# Stepwise mutation of a minibinder against a Chloroflexota plasmid maintenance system killer protein

The starting design is an 84-residue minibinder that lays an extended N-terminal loop and two of its helices against a plasmid maintenance system killer protein from Chloroflexota. All structures here are computer models, and all effects on binding are predicted from them, not measured.

Target sequence: MVEVSFRTRRLERCYRDSNRAIRQWGPQVGRRFVQRIDALLEARGRSDIQAVRAYDLHPLAGSRSGQHALRLTGQVRLIVSFESETSVTIEEVVDYHD

Starting design: MRRRVRQSRLFRDRALADEYVRNPDPASAGELAFAVRARYRRDEPTEEQALRILARDLGVDPEDERFRELVRLVLEEYRAIAAR

Here is the predicted structure of the unmutated complex.
Amino acid sequence: MVEVSFRTRRLERCYRDSNRAIRQWGPQVGRRFVQRIDALLEARGRSDIQAVRAYDLHPLAGSRSGQHALRLTGQVRLIVSFESETSVTIEEVVDYHD
Amino acid sequence: MRRRVRQSRLFRDRALADEYVRNPDPASAGELAFAVRARYRRDEPTEEQALRILARDLGVDPEDERFRELVRLVLEEYRAIAAR
């Protein structure tokens, strides 16, 4: 199982209470945020997440070097940092519209 | 500052469970494949076994055709993650 931590209290509360996630990002992104974290918690490690092509797990560069992105919706990503194969920190939800 | 979680909410939120069945797609199937594997760690599940686990855990009619399609997608994703 992958162990999940949250960078901020807001992110953790959004995971623990779906209504907060929906208020924060709307129903589609909010539900996907919870679902994707559940997927991380159920995975054996990062390689499991990489195997699901729809998640589009990939490393980031530049100012986010050392972080990865996971797809939530077409334009919205979940930014994470893997400390190990089995440990991840949820960093941010980013909308790439801009 | 880190906030730690070690237990999934999968299947505890009825609205999230309903979403898996209403919109069967590869992302949803991947998440459910992990859940099935966690319960069947020693054996690769048959279609019947996966159907029983997911019908019970999602609270859906195992004869629902959308649900049966979802189970087929889950097994495809299961085999893909097992091959890697």
């Amino acid at each position: 199982m992958v162990e999940v931590s949250f960078r901020t209290r807001r992110l953790e509360r959004c995971y623990r209470d779906s209504n907060r996630a929906i208020r924060q990002w709307g129903p589609q992104v909010g539900r996907r945020f919870v679902q994707r974290i559940d997927a991380l918690l159920e995975a054996r490690g990062r390689s499991d997440i990489q195997a699901v092509r729809a998640y589009d797990l990939h490393p980031l560069a530049g100012s986010r070097s050392g972080q990865h992105a996971l797809r939530l919706t077409g334009q919205v990503r979940l930014i994470v940092s893997f400390e190990s194969e089995t440990s991840v920190t949820i960093e941010e939800v980013v909308d790439y519209h801009d | 500052m880190r906030r730690r979680v070690r237990q999934s909410r999968l299947f505890r939120d009825r609205a999230l469970a309903d979403e898996y069945v209403r919109n069967p797609d590869p992302a949803s199937a991947g998440e459910l494949a992990f859940a099935v594997r966690a319960r069947y760690r020693r054996d690769e599940p048959t279609e019947e076994q996966a159907l029983r686990i997911l019908a019970r855990d999602l609270g859906v009619d195992p004869e629902d055709e959308r649900f049966r399609e979802l189970v087929r997608l889950v097994l495809e994703e299961y085999r893909a993650i097992a091959a890697r």

In the binder's loop, R3 and V5 form backbone hydrogen bonds with F6 and V4 of a target strand, while S8, R9 and L10 reach the target helices around Y15, D38 and E42. The binder's first helix sets L16 against target R31 and V34. Its second brings E31 to target R36 and Y55, and F34 to a patch around target A39, A43 and V52.

Each step mutates the parent sequence, meaning the best design up to that point, and only an improvement is carried forward.

## Step 1: R2E and F34Y

Binder R2 lies against target S5, near the like-charged R7, and binder F34 touches target A39, E42, A43, D48, I49 and V52. In the R2E/F34Y variant, predicted recognition of the target is poorer than in the parent sequence. The variant cannot be placed reliably. The added hydroxyl may suit the partly nonpolar patch badly, but either mutation could be responsible.

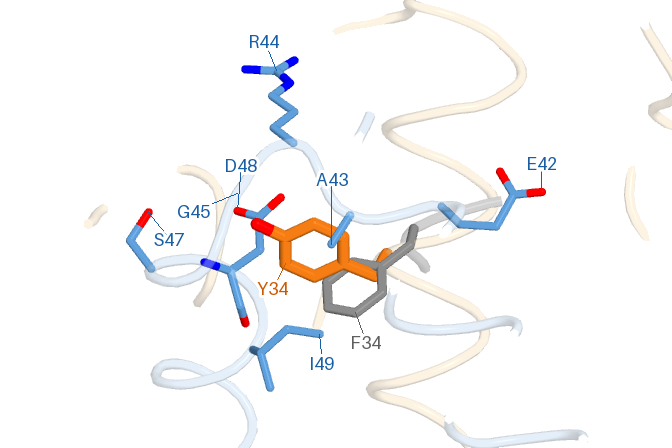
F34Y overlaid on the parent pose, with the old side chain gray, the new one orange and target residues, including A43, D48 and I49, blue. Throughout, dashed lines are the polar contacts of just the one model drawn; some don't hold up in repeat predictions, and the text doesn't count them.

## Step 2: A27Y and R37E

Binder A27 contacts target Y55, while binder R37 forms a salt bridge with target D48 beside target R44. As a variant of the parent sequence, A27Y/R37E is predicted to be a weaker binder. Its pose is uncertain. Tyrosine may crowd Y55, and glutamate may be repelled by D48 despite its attraction to R44.

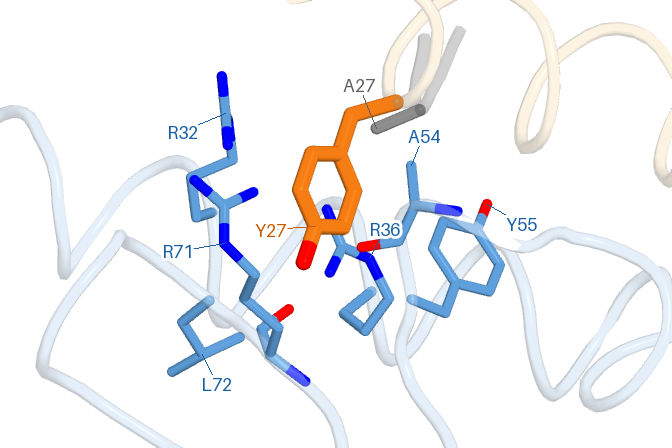
A27Y overlaid on the parent pose, near target R36, A54 and Y55.

## Step 3: F34L

Binder F34, which spans the target patch from A39 to V52, now changes alone. The models flag F34L as probably binding far more tightly, and it becomes the parent sequence. Leucine keeps every neighbour except target I49. Nearby, binder A35 meets target E42, although binder E31 loses its salt bridge to target R36. A smaller hydrophobic side chain plausibly lets the helix settle more comfortably.

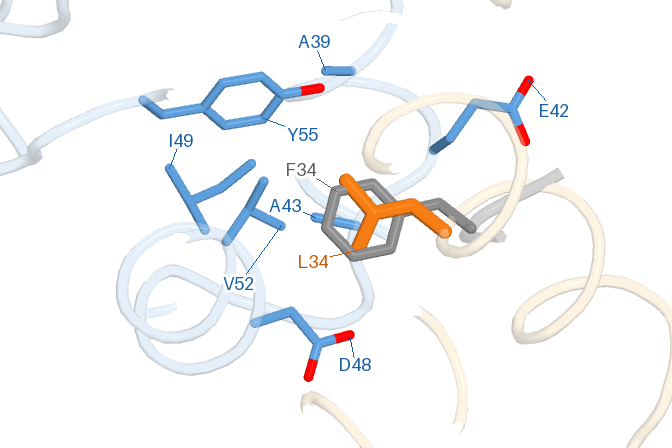
F34L among target A39, A43, I49 and V52.

## Step 4: V5L and F11N

Binder V5 pairs with the backbone of target V4 and nestles among target F6, Y15 and L41; binder F11 only grazes target E42. The predicted affinity of V5L/F11N is far lower than that of the parent sequence. No dependable pose emerges. Leucine may overfill the valine's site, or losing the aromatic ring may unsettle the loop.

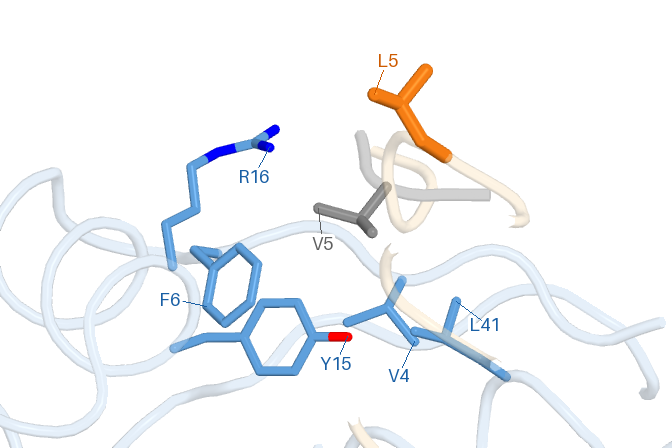
V5L overlaid on the parent pose, beside target F6, Y15 and L41.

## Step 5: F11N and E19Q

Binder F11 and E19 make glancing contact with target E42 and Q35, respectively. With F11N and E19Q swapped in, the design ends up a much weaker binder in the models. Its position is unresolved, and such light contacts do not explain the loss. F11N is shared with step 4, which suggests a structural role for F11, but it is not tested alone.

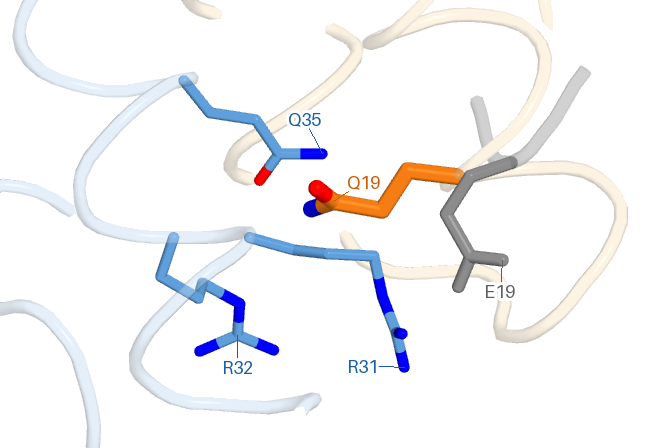
E19Q overlaid on the parent pose, near target R31, R32 and Q35.

## Step 6: R4N and L34H

Binder R4 forms a salt bridge with target E3, and binder L34 covers the patch around target A39, A43 and V52. The binder bearing R4N and L34H is predicted to underperform the parent sequence by a wide margin. The models settle on no clear arrangement. Burying a polar histidine is a likely cost, though its effect cannot be separated from that of R4N.

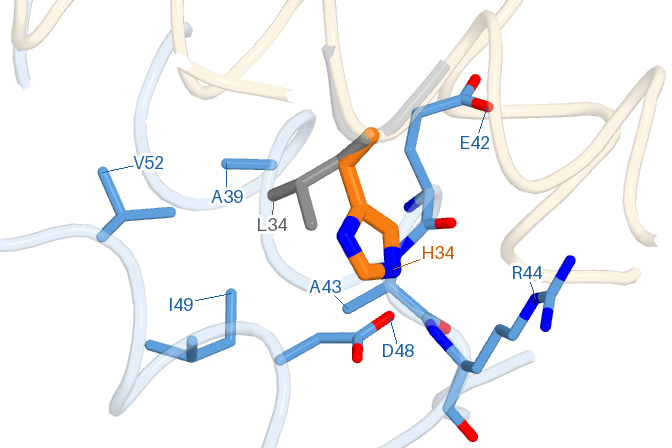
L34H overlaid on the parent pose, among target A39, A43, D48 and V52.

## Step 7: R3W and R84L

Binder R3 bonds to the backbone of target F6 and lies against target E12 and the like-charged R9. Binder R84 touches target S47 and A51 and pairs with D48. In the R3W/R84L variant, predicted recognition is about equal to that of the parent sequence, so neither mutation is kept. Tryptophan retains the backbone bond and spreads onto target R7 and T8, while leucine gives up the salt bridge and a hydrogen bond to S47. The effects may cancel, or both may be small.

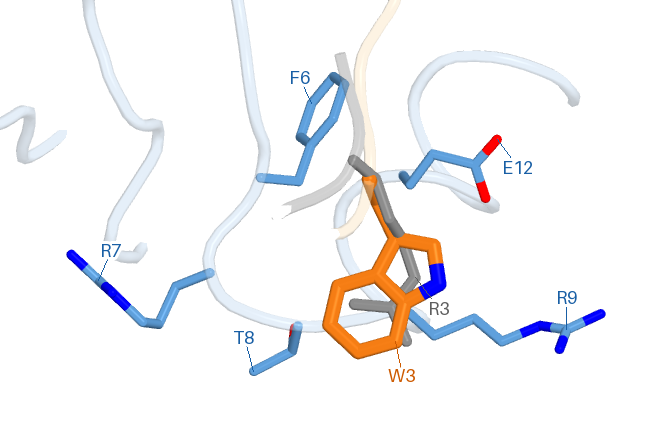
R3W beside target F6, R7, T8, R9 and E12.

## Step 8: R3Y and E31D

Binder R3 sits by target F6, R9 and E12, and binder E31 touches target Q35, A39 and the like-charged D38. As a variant of the parent sequence, R3Y/E31D is predicted to be a far stronger binder, and both mutations are carried forward. Y3 keeps the backbone bond and rests against target F6, T8, R9 and E12. D31 leaves D38, forms a salt bridge with target R36 and hydrogen-bonds to target Y55. Each mutation plausibly relieves a charge repulsion, so neither can take sole credit.

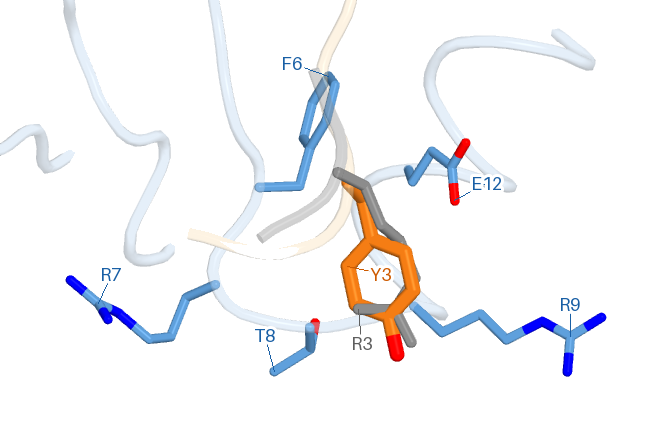
R3Y beside target F6, T8, R9 and E12.

## Step 9: D31G

Binder D31 engages target R36, A39 and Y55. The models mark D31G as probably binding more loosely than the parent sequence. Glycine offers only a backbone hydrogen bond to Y55, with the salt bridge and packing gone. This single mutation suggests that the aspartate side chain contributes, although glycine may also destabilise the helix.

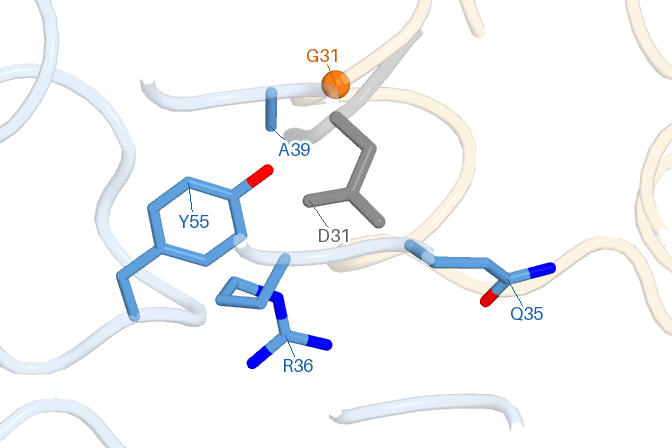
D31G near target Q35, R36, A39 and Y55.

## Step 10: R39K

Binder R39, in the second helix, forms a salt bridge with target E42. The computed affinity of R39K is similar to that of the parent sequence, which is retained. Lysine finds no lasting partner on the target, so this bridge appears dispensable.

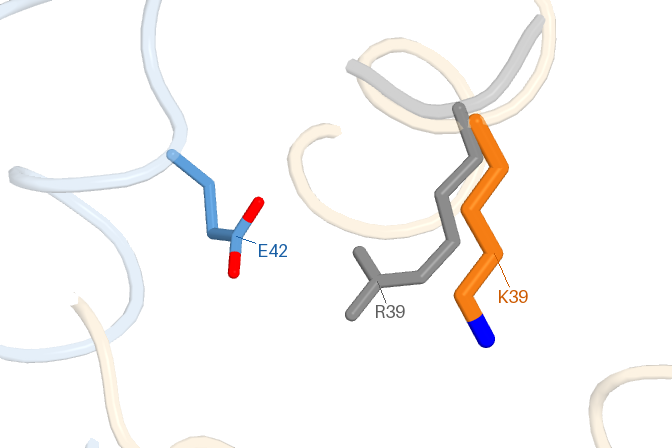
R39K with target E42.

## Step 11: R4G

Binder R4 pairs with E3 on the target strand. With R4G swapped in, the design is predicted to bind much like the parent sequence, and the mutation is not adopted here. G4 merely brushes target L41, and the loop shifts: binder R2 takes over the bridge to E3, while binder Y3 moves its backbone bond from target F6 to V4. This rearrangement may compensate for the missing arginine.

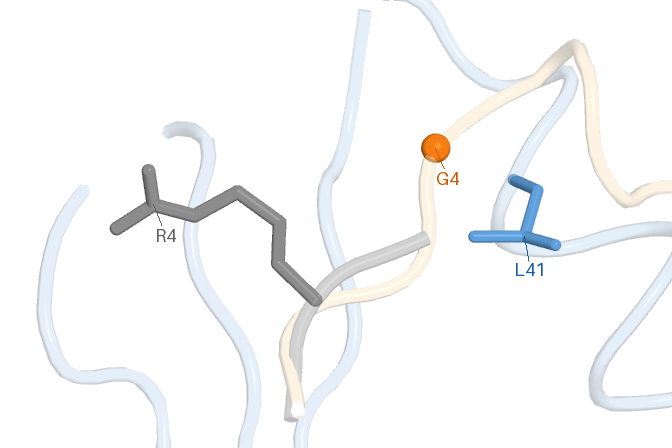
R4G near target L41, with the parent binder overlaid on the new pose.

## Step 12: L16D

Binder L16 lies against target R31, V34 and Q35. The binder bearing L16D is predicted to underperform the parent sequence. Aspartate gains a salt bridge to R31, but contact with V34 disappears and binder E19 loses its own bridge to R31. The design seems to exchange one ion pair for another while sacrificing hydrophobic packing.

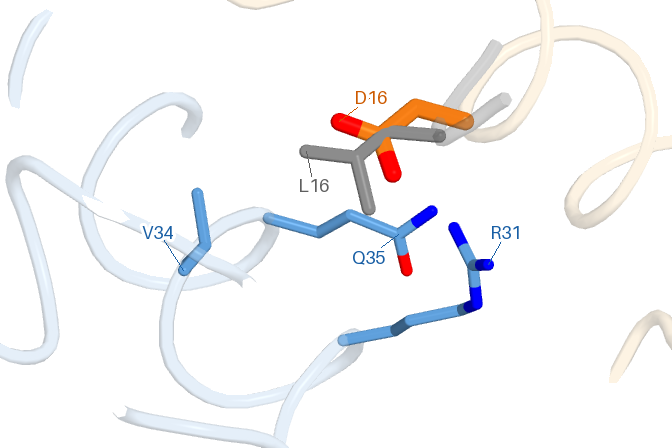
L16D beside target R31, V34 and Q35.

## Step 13: R41P

Binder R41, in a loop, hydrogen-bonds through its backbone to target R44. In the R41P variant, modelled recognition is about equal to that of the parent sequence, which stays unchanged. Proline preserves the bond, suggesting that the arginine side chain adds little.

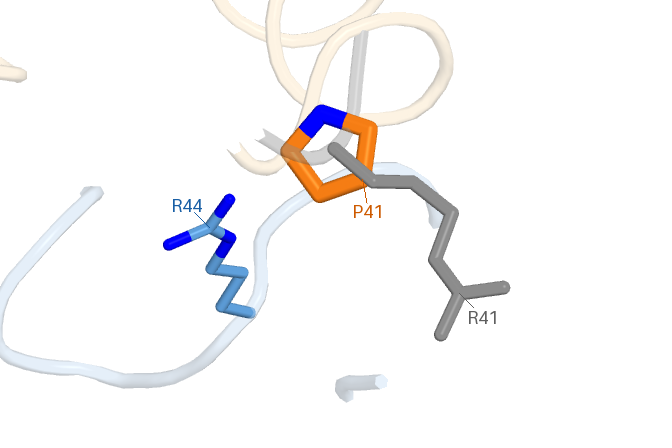
R41P with target R44.

## Step 14: R4L and L34P

Binder R4 pairs with target E3, and binder L34 touches target A39, A43, D48, V52 and Y55. As a variant of the parent sequence, R4L/L34P is predicted to be a far weaker binder. No trustworthy pose is found. Proline within a helix is the likelier cause, since step 11 suggests that R4 can be spared, but an effect of R4L is not excluded.

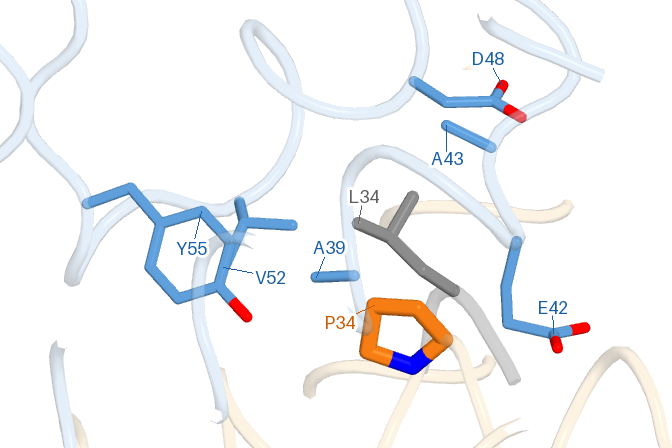
L34P among target A39, A43, V52 and Y55.

## Step 15: M1K and R4K

Binder M1 skims target S5, and binder R4 bridges to target E3. In predicted binding, M1K/R4K is probably indistinguishable from the parent sequence, and it is not kept. K4 maintains the salt bridge and K1 makes no persistent contact, consistent with a conservative exchange near a loose terminus.

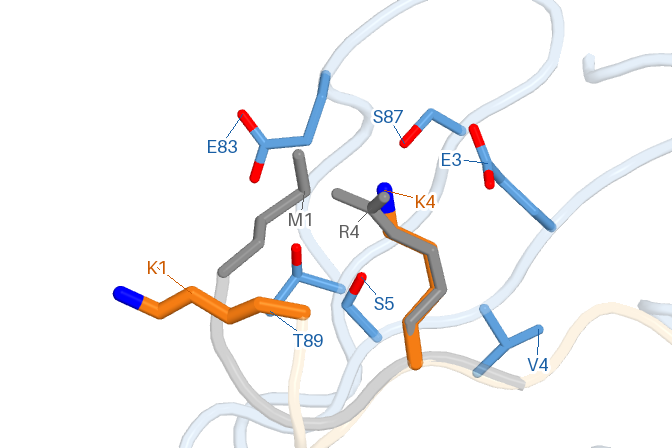
R4K and M1K near target E3, V4 and S5.

## Step 16: R4G and P45I

Binder R4 pairs with target E3, while binder P45 lies in a loop without sustained target contact. The predicted affinity of R4G/P45I is higher, and it becomes the parent sequence. G4 makes a backbone hydrogen bond to target R16, and binder E77 gains one to the backbone of target A54, but I45 stays out of the interface. Because R4G alone is neutral, P45I appears to contribute, by itself or together with the glycine. The contacts do not show how.

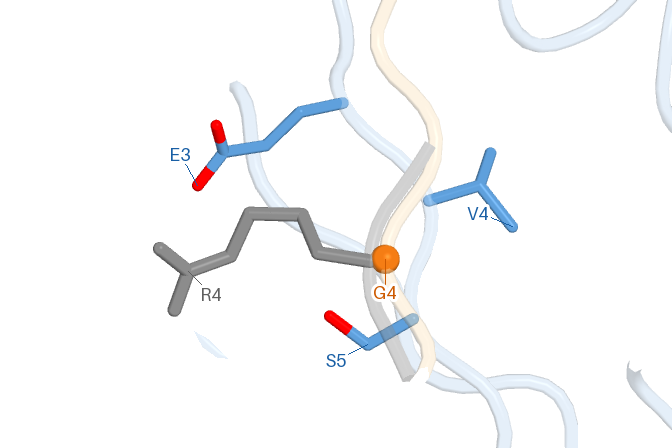
R4G near target E3, V4 and S5.

## Step 17: P26I and D31G

Binder P26 lightly contacts target A54, and binder D31 engages target R36, A39 and Y55. With P26I and D31G swapped in, the design ends up a far weaker binder in the models. I26 remains marginal, and G31 again has only a backbone bond to Y55. The loss exceeds that in step 9, perhaps because proline helps to start the helix, although the parent sequences also differ.

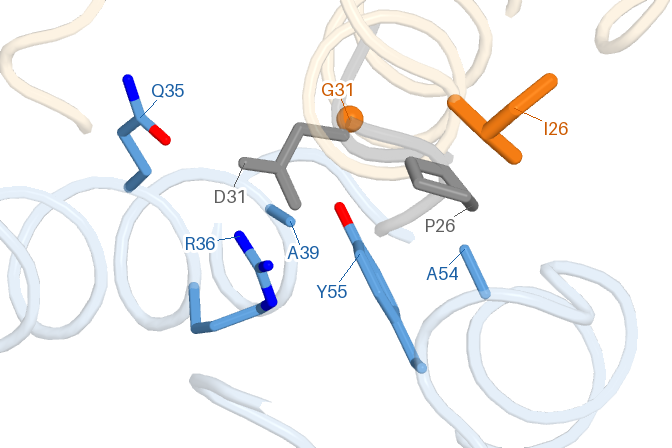
D31G and P26I near target R36, A39, A54 and Y55.

## The design with R3Y, R4G, E31D, F34L and P45I

The best design overall comes from step 16. Its interface is modelled with confidence, and it is predicted to bind far better than the starting design.

Final design: MRYGVRQSRLFRDRALADEYVRNPDPASAGDLALAVRARYRRDEITEEQALRILARDLGVDPEDERFRELVRLVLEEYRAIAAR

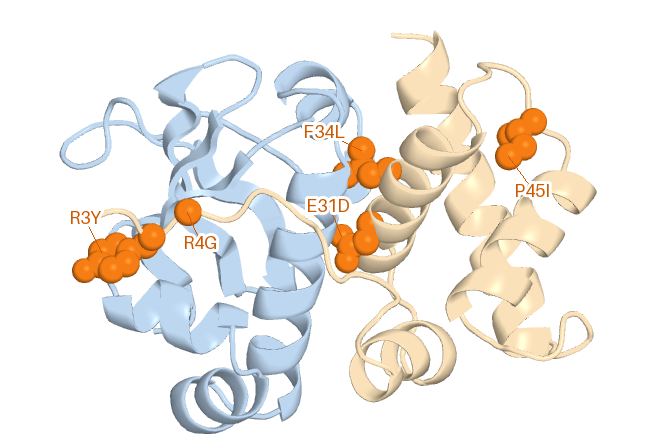
The final complex, with the target pale blue, the binder pale orange and the side chains that differ from the start as orange spheres.

The predictions favor a binder anchored by its second helix. At binder position 34 they prefer leucine to phenylalanine against target A39, A43 and V52, while variants carrying tyrosine, histidine or proline all fare worse, each alongside another mutation. At position 31 they favor a short acidic side chain that reaches target R36 and Y55. On the first helix, position 16 does better with hydrophobic leucine against target R31 and V34 than with aspartate.

In the binder's loop, the favored design pairs the backbones of positions 3 and 5 with the target strand, placing an uncharged aromatic residue beside target R9 and a compact valine among target F6, Y15 and L41. The arginines at binder positions 4, 39 and 41 appear replaceable, and isoleucine at 45 is favored in the company of glycine at 4.

The models argue against glycine at binder position 31 and against trading hydrophobic packing at 16 for a salt bridge. With less certainty, because the evidence comes from paired mutations, they also discourage polar or helix-breaking residues at 34, extra bulk at 5 or 27, charge reversal at 37 and the loss of F11 or P26.